Interviewer: The target is ribosomal protein L22e from Dikarya: MTSTTQKFFVDFKKPATDGVFDGPAFEKFLHDRIKVAGRAGQLGDKIKIQSEGVHKLSVSSTIPFSKRYLKYLTKKFLKKHQIRNYIRVIASSKNTYELRYFVVDEQDPEDDDDAAP

The starting antibody Fv, numbered sequentially along each of its heavy (H:) and light (L:) chains, is: VH: EVQLLESGGGLVQPGGSLRLSCAASGFTIGDYYMSWVRQAPGKGLEWVSSIEAYEDDTYYADSVKGRFTISRDNSKNTLYLQMNSLRAEDTAVYYCARGHSPGGAYPYTLSVWGQGTTVTVSS VL: QAVLTQPASLSASPGASASLTCTLRSGIRVERKAVYWYQQKPGSPPQYLLRYANDFNKQQGSGVPSRFSGSKDASANAGILLISGLQSEDEADYYCMIIHDESQVFGGGTKLTVL

Co-folded model of the target and the binder:
């Protein structure tokens, strides 16, 4: 009954074009880290990660998968690749995150993003 | 063997036009980010124009916008640069350069270069 | 003001090291750019050497010796190409490049002389 497909996007065009963001490595990271029934890297038919054009990817899920979990994983990738200090993960629409550089005077929101959902 | 061979350079008067060609071999030109980079006599490298892999998105240096058009013909495996309203400052060796592998992390790395073709704009 | 600034020339002895700088103009942070390096010998087209964004995001060009390496000096807002164990064949022009606003931007080049 509730097998509704959810689809979320991460747009990384700016940092990828600048040469500081590795899109293929991010796709693999998401594949290896997303948990299904407590097990990482075993997505089966339930979660699908696809490139959407040159500088964006999508995560489709037929099981519960939150936009916030995607934000958490994205921030973890940025931290692993030592670019978290320069790049923010910003909700640009209901189903899309965009990777943007820090803006002067922008303050960080309350930080609950380092905890696993 | 991957190769790029430029042609179509020559002597042209100011206000004239030329079309440069870059014949690709050893790979499919539409799968790669492609660029034109020029070098005036005794000067450094100057990016001119690029075209994205698979898509026809094009980019131009401010110095050539509105005058130059980059294109490709996948059936001939050839990149083109149509140069109109040529000026003396367009005098240079024009290089064709190919980006890195398709679908790779950093396609904008210019890893393959041709030998160049010389354009001289003079009265 | 130029987007990228390189010294016009640099001299170094065989066996020594040369440190070539590529300074980004104010308003463009080197931390946020991959810096690309190209070598050009007289009469030849440029050749790709390497790309450096950080120690976890870098690439050596095919066949480029490991004595060529990239780094950054954030306090100087500069990319750096280090060439150690200089050989006479390293005498060439060296260009840095970044991608800025979907444009490729080259530095003016440094002529390296190996004395």
């Amino acid at each position: 009954m509730t097998s509704t497909t959810q689809k979320f996007f991460v747009d990384f065009k700016k940092p990828a074009t600048d040469g500081v963001f590795d899109g293929p490595a991010f796709e693999k990271f998401l594949h290896d880290r997303i948990k299904v029934a407590g097990r990482a890297g075993q997505l089966g038919d339930k979660i699908k990660i696809q490139s959407e054009g040159v500088h964006k990817l999508s995560v489709s899920s037929t099981i519960p998968f939150s936009k916030r979990y995607l934000k958490y994983l994205t921030k973890k990738f940025l931290k692993k690749h030592q670019i978290r200090n320069y790049i923010r993960v910003i909700a640009s629409s209901k189903n899309t995150y965009e990777l943007r550089y820090f803006v002067v005077d922008e303050q960080d929101p309350e930080d609950d993003d380092d905890a696993a959902p | 063997e991957v190769q790029l061979l430029e042609s179509g350079g020559g002597l042209v008067q100011p206000g004239g036009s030329l079309r440069l060609s870059c014949a690709a071999s050893g790979f499919t030109i539409g799968d790669y980010y492609m660029s034109w980079v020029r070098q005036a006599p005794g000067k450094g490298l100057e990016w001119v124009s690029s075209i994205e892999a698979y898509e026809d998105d094009t980019y131009y240096a401010d110095s050539v916008k509105g005058r130059f058009t980059i294109s490709r013909d996948n059936s001939k495996n050839t990149l083109y640069l149509q140069m109109n309203s040529l000026r003396a400052e367009d005098t240079a060796v024009y290089y064709c350069a190919r980006g890195h592998s398709p679908g790779g992390a950093y396609p904008y790395t210019l890893s393959v270069w041709g030998q160049g073709t010389t354009v001289t704009v003079s009265s | 003001q130029a987007v990228l600034t390189q010294p016009a020339s640099l001299s170094a002895s065989p066996g020594a090291s040369a440190s070539l700088t590529c300074t980004l103009r104010s308003g463009i942070r080197v931390e946020r750019k991959a810096v690309y390096w190209y070598q050009q010998k007289p009469g030849s087209p440029p050749q790709y050497l390497l790309r450096y964004a950080n120690d976890f995001n870098k690439q050596q060009g095919s066949g480029v010796p490991s004595r060529f390496s990239g780094s950054k000096d954030a306090s100087a807002n500069a990319g750096i190409l280090l060439i150690s164990g200089l050989q006479s064949e390293d005498e060439a022009d060296y260009y840095c490049m970044i991608i800025h606003d979907e444009s490729q931007v080259f530095g003016g080049g440094t002529k390296l002389t190996v004395l």

Designer: Every structure and binding outcome here is computed, and none is measured.

Interviewer: Does the L:E31R+L:K33F+L:I99Y+L:E102W variant bind less or more avidly than the starting baseline?

Designer: Less avidly, by prediction. In the baseline, L:K33 and L:E102 form salt bridges with target D18 and K13, while L:E31 rests against target Y86 and L:I99 against T17. The variant has no reliable pose, but neutral aromatics cannot keep those bridges, which may explain the loss.

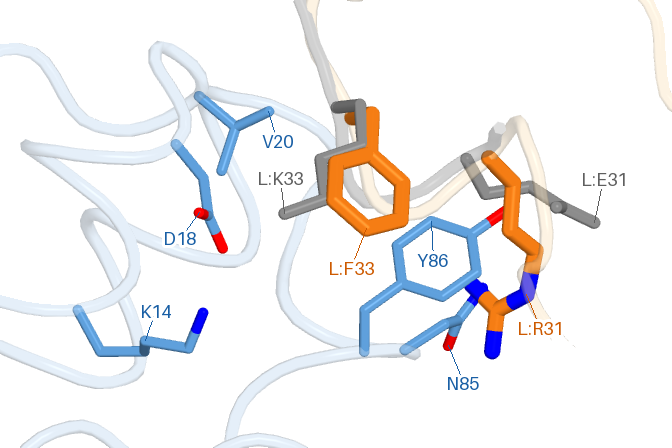
L:K33F and L:E31R are overlaid on the baseline pose near target K14, D18 and Y86, with old side chains gray, new ones orange and target residues blue. Dashes in these pictures mark polar contacts in a single prediction; the text counts only contacts that most of the models share.

Interviewer: Does L:A34L+L:F56Y+L:N57S strengthen binding?

Designer: No, predicted binding gets weaker. L:A34 makes a backbone-to-backbone hydrogen bond with target D18 and lies against G19. L:F56 meets target Q82, and L:N57 bonds to the backbone of V20. The new contacts are uncertain; leucine may crowd the close backbone approach, and serine may be too short for asparagine's bond.

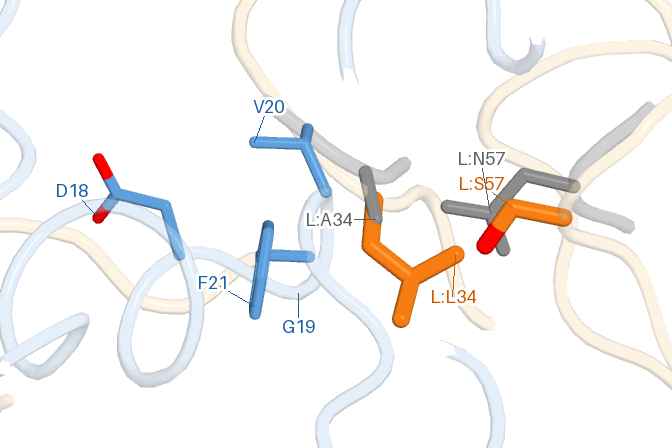
L:A34L and L:N57S appear beside target D18, G19 and V20.

Interviewer: H:Y106L+L:K33T and the baseline bind about equally. True or false?

Designer: False; the variant is predicted to bind worse. H:Y106 lies across target loop residues G19, F21 and D22, and L:K33 pairs with D18. Without a dependable new pose, I can only infer that losing the ring, the charge or both is costly.

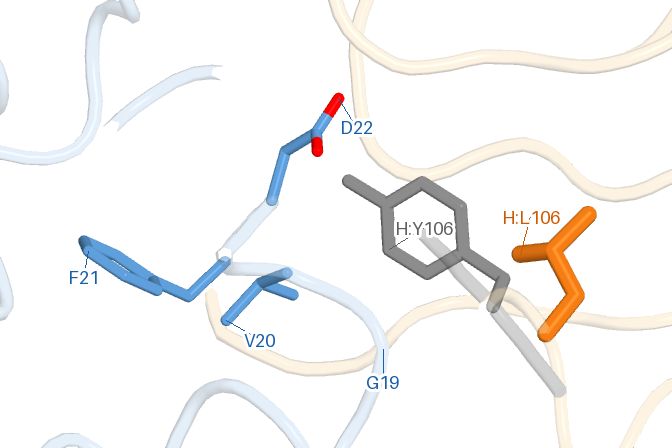
H:Y106L is overlaid on the baseline pose near target G19, F21 and D22.

Interviewer: H:E55S+L:I99R: keep or toss?

Designer: Toss; modelled binding worsens. H:E55 has no stable target contact, whereas L:I99 sits against target T17. The variant cannot be placed confidently, though a long, charged arginine may suit that spot poorly.

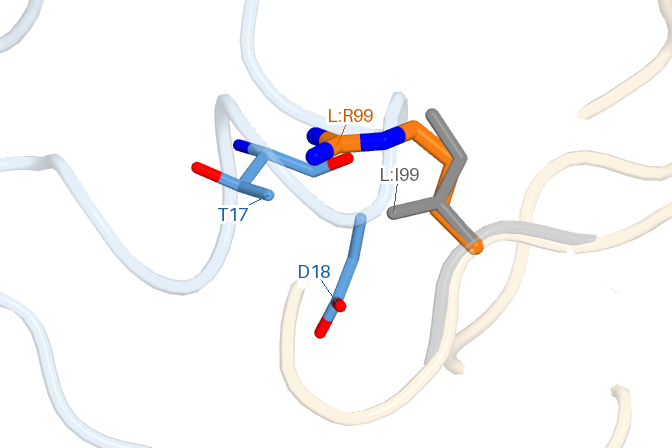
L:I99R is overlaid on the baseline pose beside target T17 and D18.

Interviewer: Does H:Y108T+L:I99L bind less or more avidly than the baseline?

Designer: Less avidly, the prediction says. Both original residues touch target T17, and H:Y108 also hydrogen-bonds to target H55. The new arrangement is unresolved. Threonine may fall short of those partners, and leucine's different branching may alter the fit.

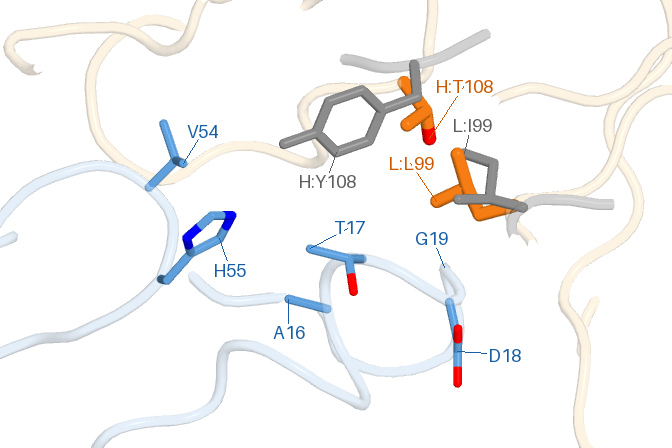
L:I99L and H:Y108T are shown with target T17 and H55.

Interviewer: Does H:Y54G+H:P107L strengthen binding?

Designer: Yes, it strengthens predicted binding and becomes the baseline. H:P107 has no lasting target contact, but leucine reaches target V54, a plausible hydrophobic gain. Position H:54 makes no steady contact either way. Elsewhere, L:N57 gains a bond to the target's G19 backbone, while H:Y106 loses its packing on G19, F21 and D22. The trial isolates neither replacement.

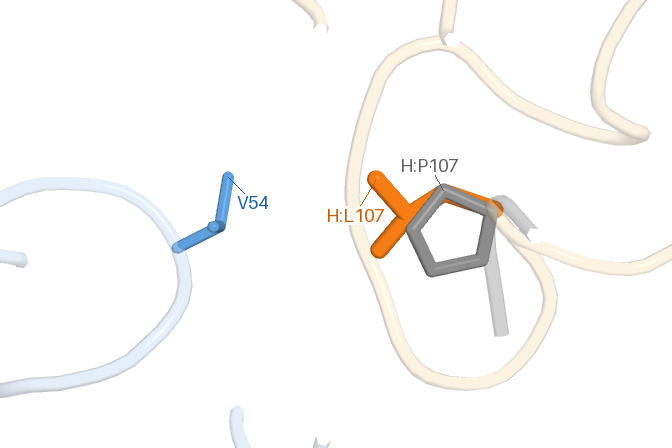
H:P107L is shown beside target V54.

Interviewer: H:A105K+H:Y108S+L:E31I binds about as well as this baseline. True or false?

Designer: False; computed binding is worse. The original residues contact target D22, T17 and Y86, respectively, and no trustworthy pose emerges for the variant. Lysine near an aspartate might seem attractive, but its bulk, or lost packing at the other positions, could outweigh any attraction.

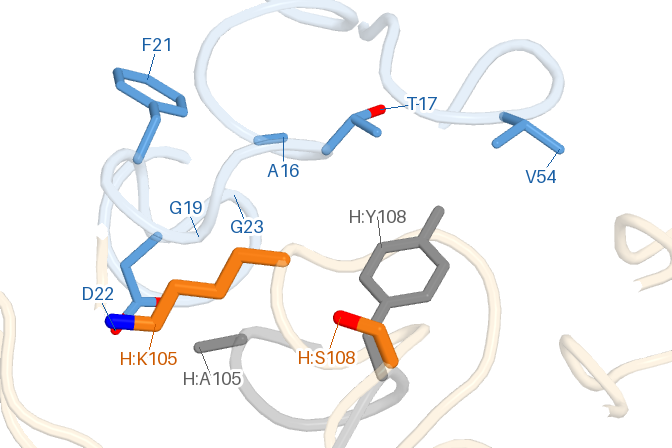
H:A105K and H:Y108S appear with target T17, F21 and D22.

Interviewer: Keep or toss H:G104A+H:A105G?

Designer: Either; predicted binding is about the same, so the baseline stays. Position H:104 grazes target P24 before and after. H:A105 rests on target D22, whereas glycine only brushes D22 and P24, suggesting that this methyl group matters little.

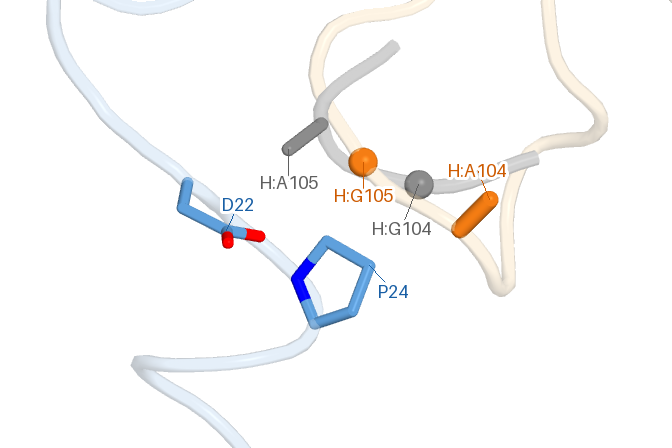
H:A105G and H:G104A are shown near target D22 and P24.

Interviewer: Is binding stronger with L:R32F+L:I99V?

Designer: Yes, in the prediction, and both carry forward. Phenylalanine keeps L:R32's packing and backbone hydrogen bond with target Y101, drops its bond to the F102 backbone, and adds contact with Y86. A ring plausibly suits those two tyrosines. However, the smaller L:V99, still against target T17, may also contribute. H:Y106 regains target G19, F21 and D22, while L:N57 loses its G19 bond.

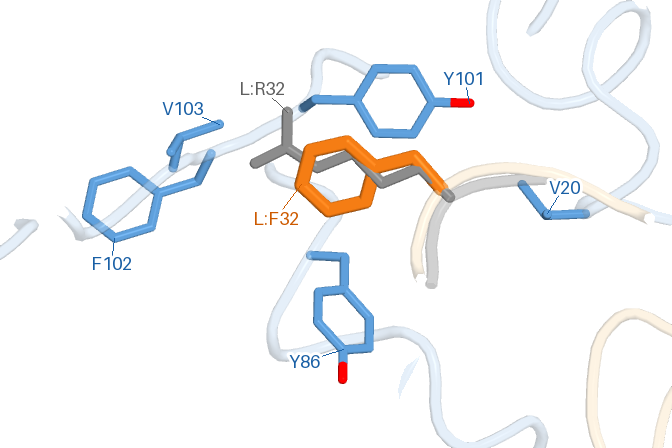
L:R32F is shown among target Y86, Y101 and F102.

Interviewer: Does H:G104S+H:A105G+H:Y108R+L:S103G strengthen binding?

Designer: Yes, modelled binding strengthens, making this the baseline. Arginine keeps H:Y108's contact with target T17, perhaps through its long hydrocarbon stem, and the unchanged H:E52 now meets target V54. H:S104 loses a glancing contact with target P24, H:G105 only skims D22 and P24 where alanine packs, and position L:103 has no steady contact either way. These shifts do not single out a cause.

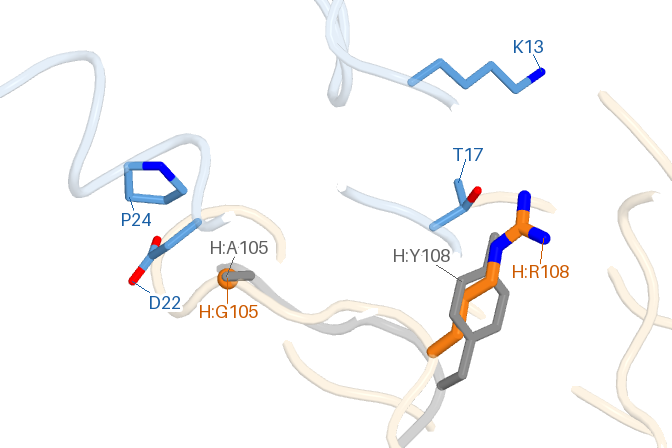
H:Y108R and H:A105G appear with target K13, T17, D22 and P24.

Interviewer: L:K33R+L:Y36F+L:N57Q and the baseline bind about equally. True or false?

Designer: False; it is expected to bind far worse. L:K33 forms the salt bridge with target D18, L:Y36 lightly touches D18 and G19, and L:N57 bonds to the V20 backbone. The variant's pose is uncertain. All three replacements are conservative, so this target loop may demand exact side-chain length and polar geometry.

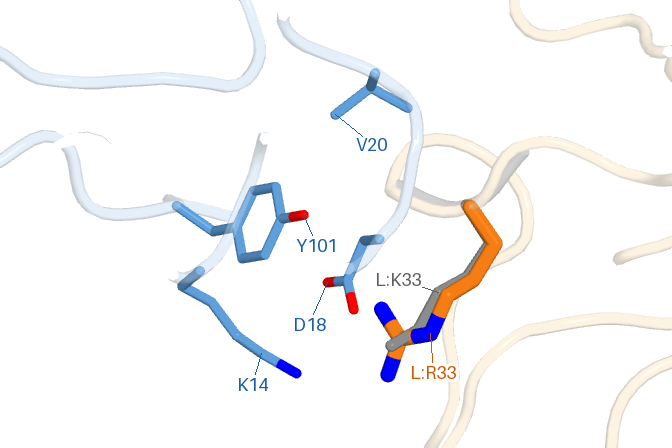
L:K33R is shown near target K14, D18 and V20.

Interviewer: H:T109D+L:N54S: keep or toss?

Designer: Toss; predicted binding worsens greatly. L:N54 brushes target H81, Q82 and I83, while serine brushes only H81. Position H:109 has no steady contact either way, though a new charge might disturb its loop. H:Y106 trades target G19 and F21 for A16 and V54, H:E52 loses V54, and L:N57 gains a G19 backbone bond. That wider rearrangement may account for the drop.

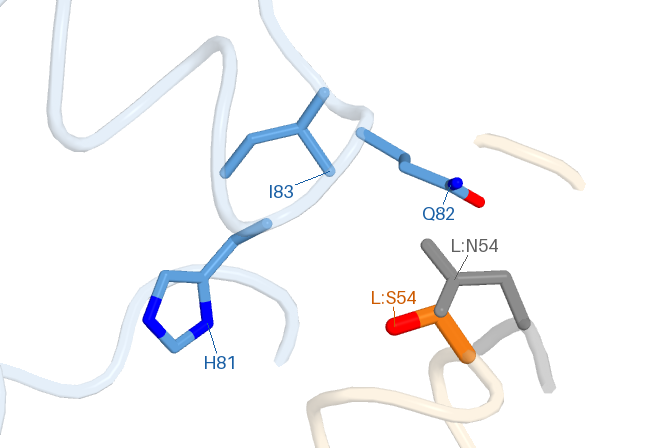
L:N54S is shown beside target H81, Q82 and I83.

Interviewer: Does H:G103S+H:Y106F+L:Q104M bind less or more avidly than the baseline?

Designer: More avidly, as computed, so all three are kept. Phenylalanine retains tyrosine's contacts with target G19, F21 and D22, though not V20, suggesting the hydroxyl is dispensable. Position H:103 still grazes target P24, and L:104 still lacks a stable contact. The target's G19 backbone gains a bond from L:N57 and loses one from L:R51. The contacts leave the gain largely unexplained.

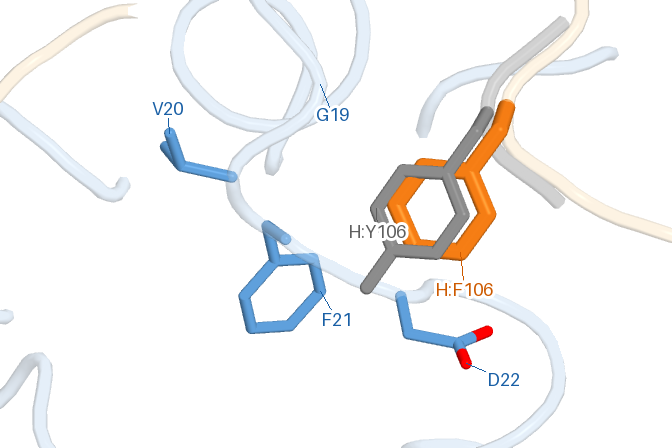
H:Y106F appears with target G19, V20, F21 and D22.

Interviewer: Does L:E31V+L:A34K strengthen binding?

Designer: No, predicted binding gets far weaker. L:E31 lies against target Y86, and L:A34 sits on G19 while bonding to the D18 backbone. No reliable pose shows the new contacts. Lysine, like leucine earlier, may be too large at L:34, but the loss of L:E31 could matter too.

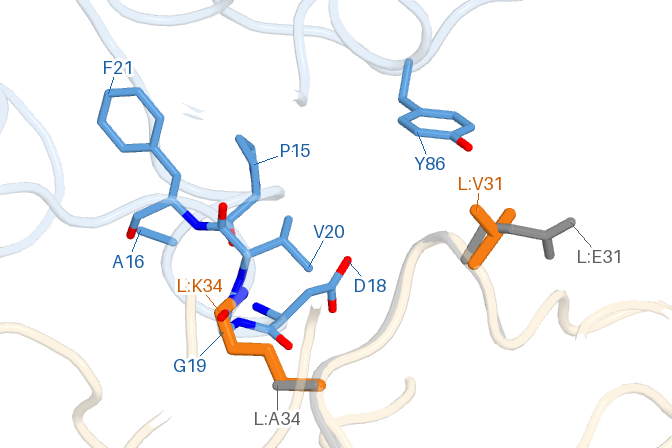
L:A34K and L:E31V are overlaid on the baseline pose near target D18, G19 and Y86.

Interviewer: H:Y33F+H:H100G leaves binding about equal. True or false?

Designer: False; the variant is predicted to bind better and becomes the baseline. Neither position holds a steady target contact before or after, so the contacts do not explain it. An effect on the antibody's loop shape is possible.

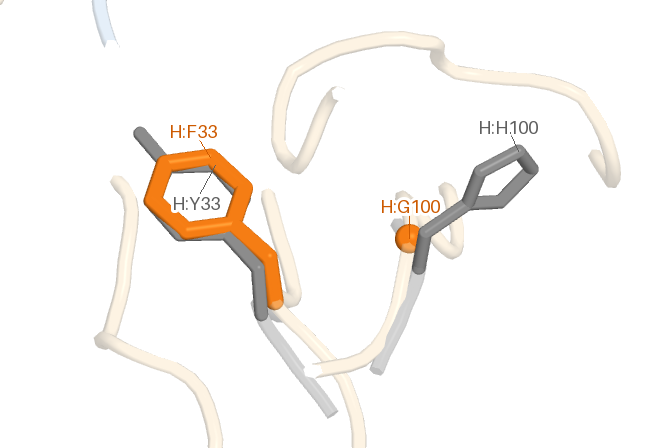
H:Y33F and H:H100G are shown with no target residue close enough to draw.

Interviewer: Keep or toss H:P102I+L:A53S?

Designer: Either; modelled binding is essentially unchanged, and the baseline stays. Isoleucine loses H:P102's contact with target V54, while serine keeps L:A53's contact with V20. The proline contact therefore seems dispensable in this pairing.

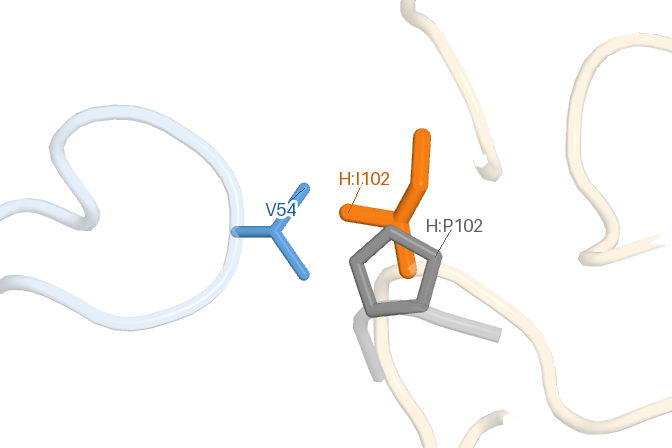
H:P102I is shown with target V54.

Interviewer: Which design is best overall?

Designer: The one carrying H:Y33F+H:Y54G+H:H100G+H:G103S+H:G104S+H:A105G+H:Y106F+H:P107L+H:Y108R and L:R32F+L:I99V+L:S103G+L:Q104M. It is predicted to bind far better than the start, with a confidently modelled interface: VH: EVQLLESGGGLVQPGGSLRLSCAASGFTIGDYFMSWVRQAPGKGLEWVSSIEAGEDDTYYADSVKGRFTISRDNSKNTLYLQMNSLRAEDTAVYYCARGGSPSSGFLRTLSVWGQGTTVTVSS VL: QAVLTQPASLSASPGASASLTCTLRSGIRVEFKAVYWYQQKPGSPPQYLLRYANDFNKQQGSGVPSRFSGSKDASANAGILLISGLQSEDEADYYCMIVHDEGMVFGGGTKLTVL

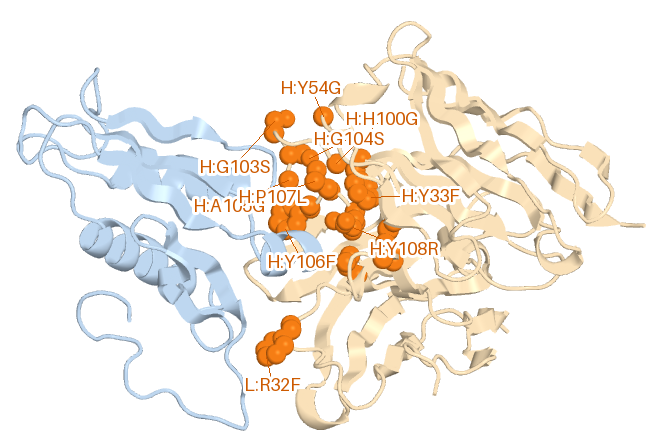
The whole final complex shows the target in pale blue and the binder in pale orange, with side chains that differ from the start as orange spheres.

Interviewer: What does this target want from a binder?

Designer: The predictions favor a close fit around target residues T17 to D22. That means lysine at L:33 for the D18 salt bridge, a small alanine at L:34 where the backbones meet, asparagine at L:57 for the G19 and V20 backbone, and an aromatic ring at H:106. Target T17 is served by a compact valine at L:99 and a long side chain, such as arginine, at H:108.

Around that core, they favor leucine at H:107 against target V54 and phenylalanine at L:32 against Y86 and Y101. The best design also retains L:E31 on target Y86, L:E102 paired with K13, and L:N54 and L:F56 at H81 and Q82.

They disfavor bulk at L:34 or L:99, short polar residues at H:108, losing the H:106 ring, and replacing L:E31, L:K33 or L:N57, as well as the pair H:T109D+L:N54S. Because every trial combines replacements, each preference for a single position remains an inference.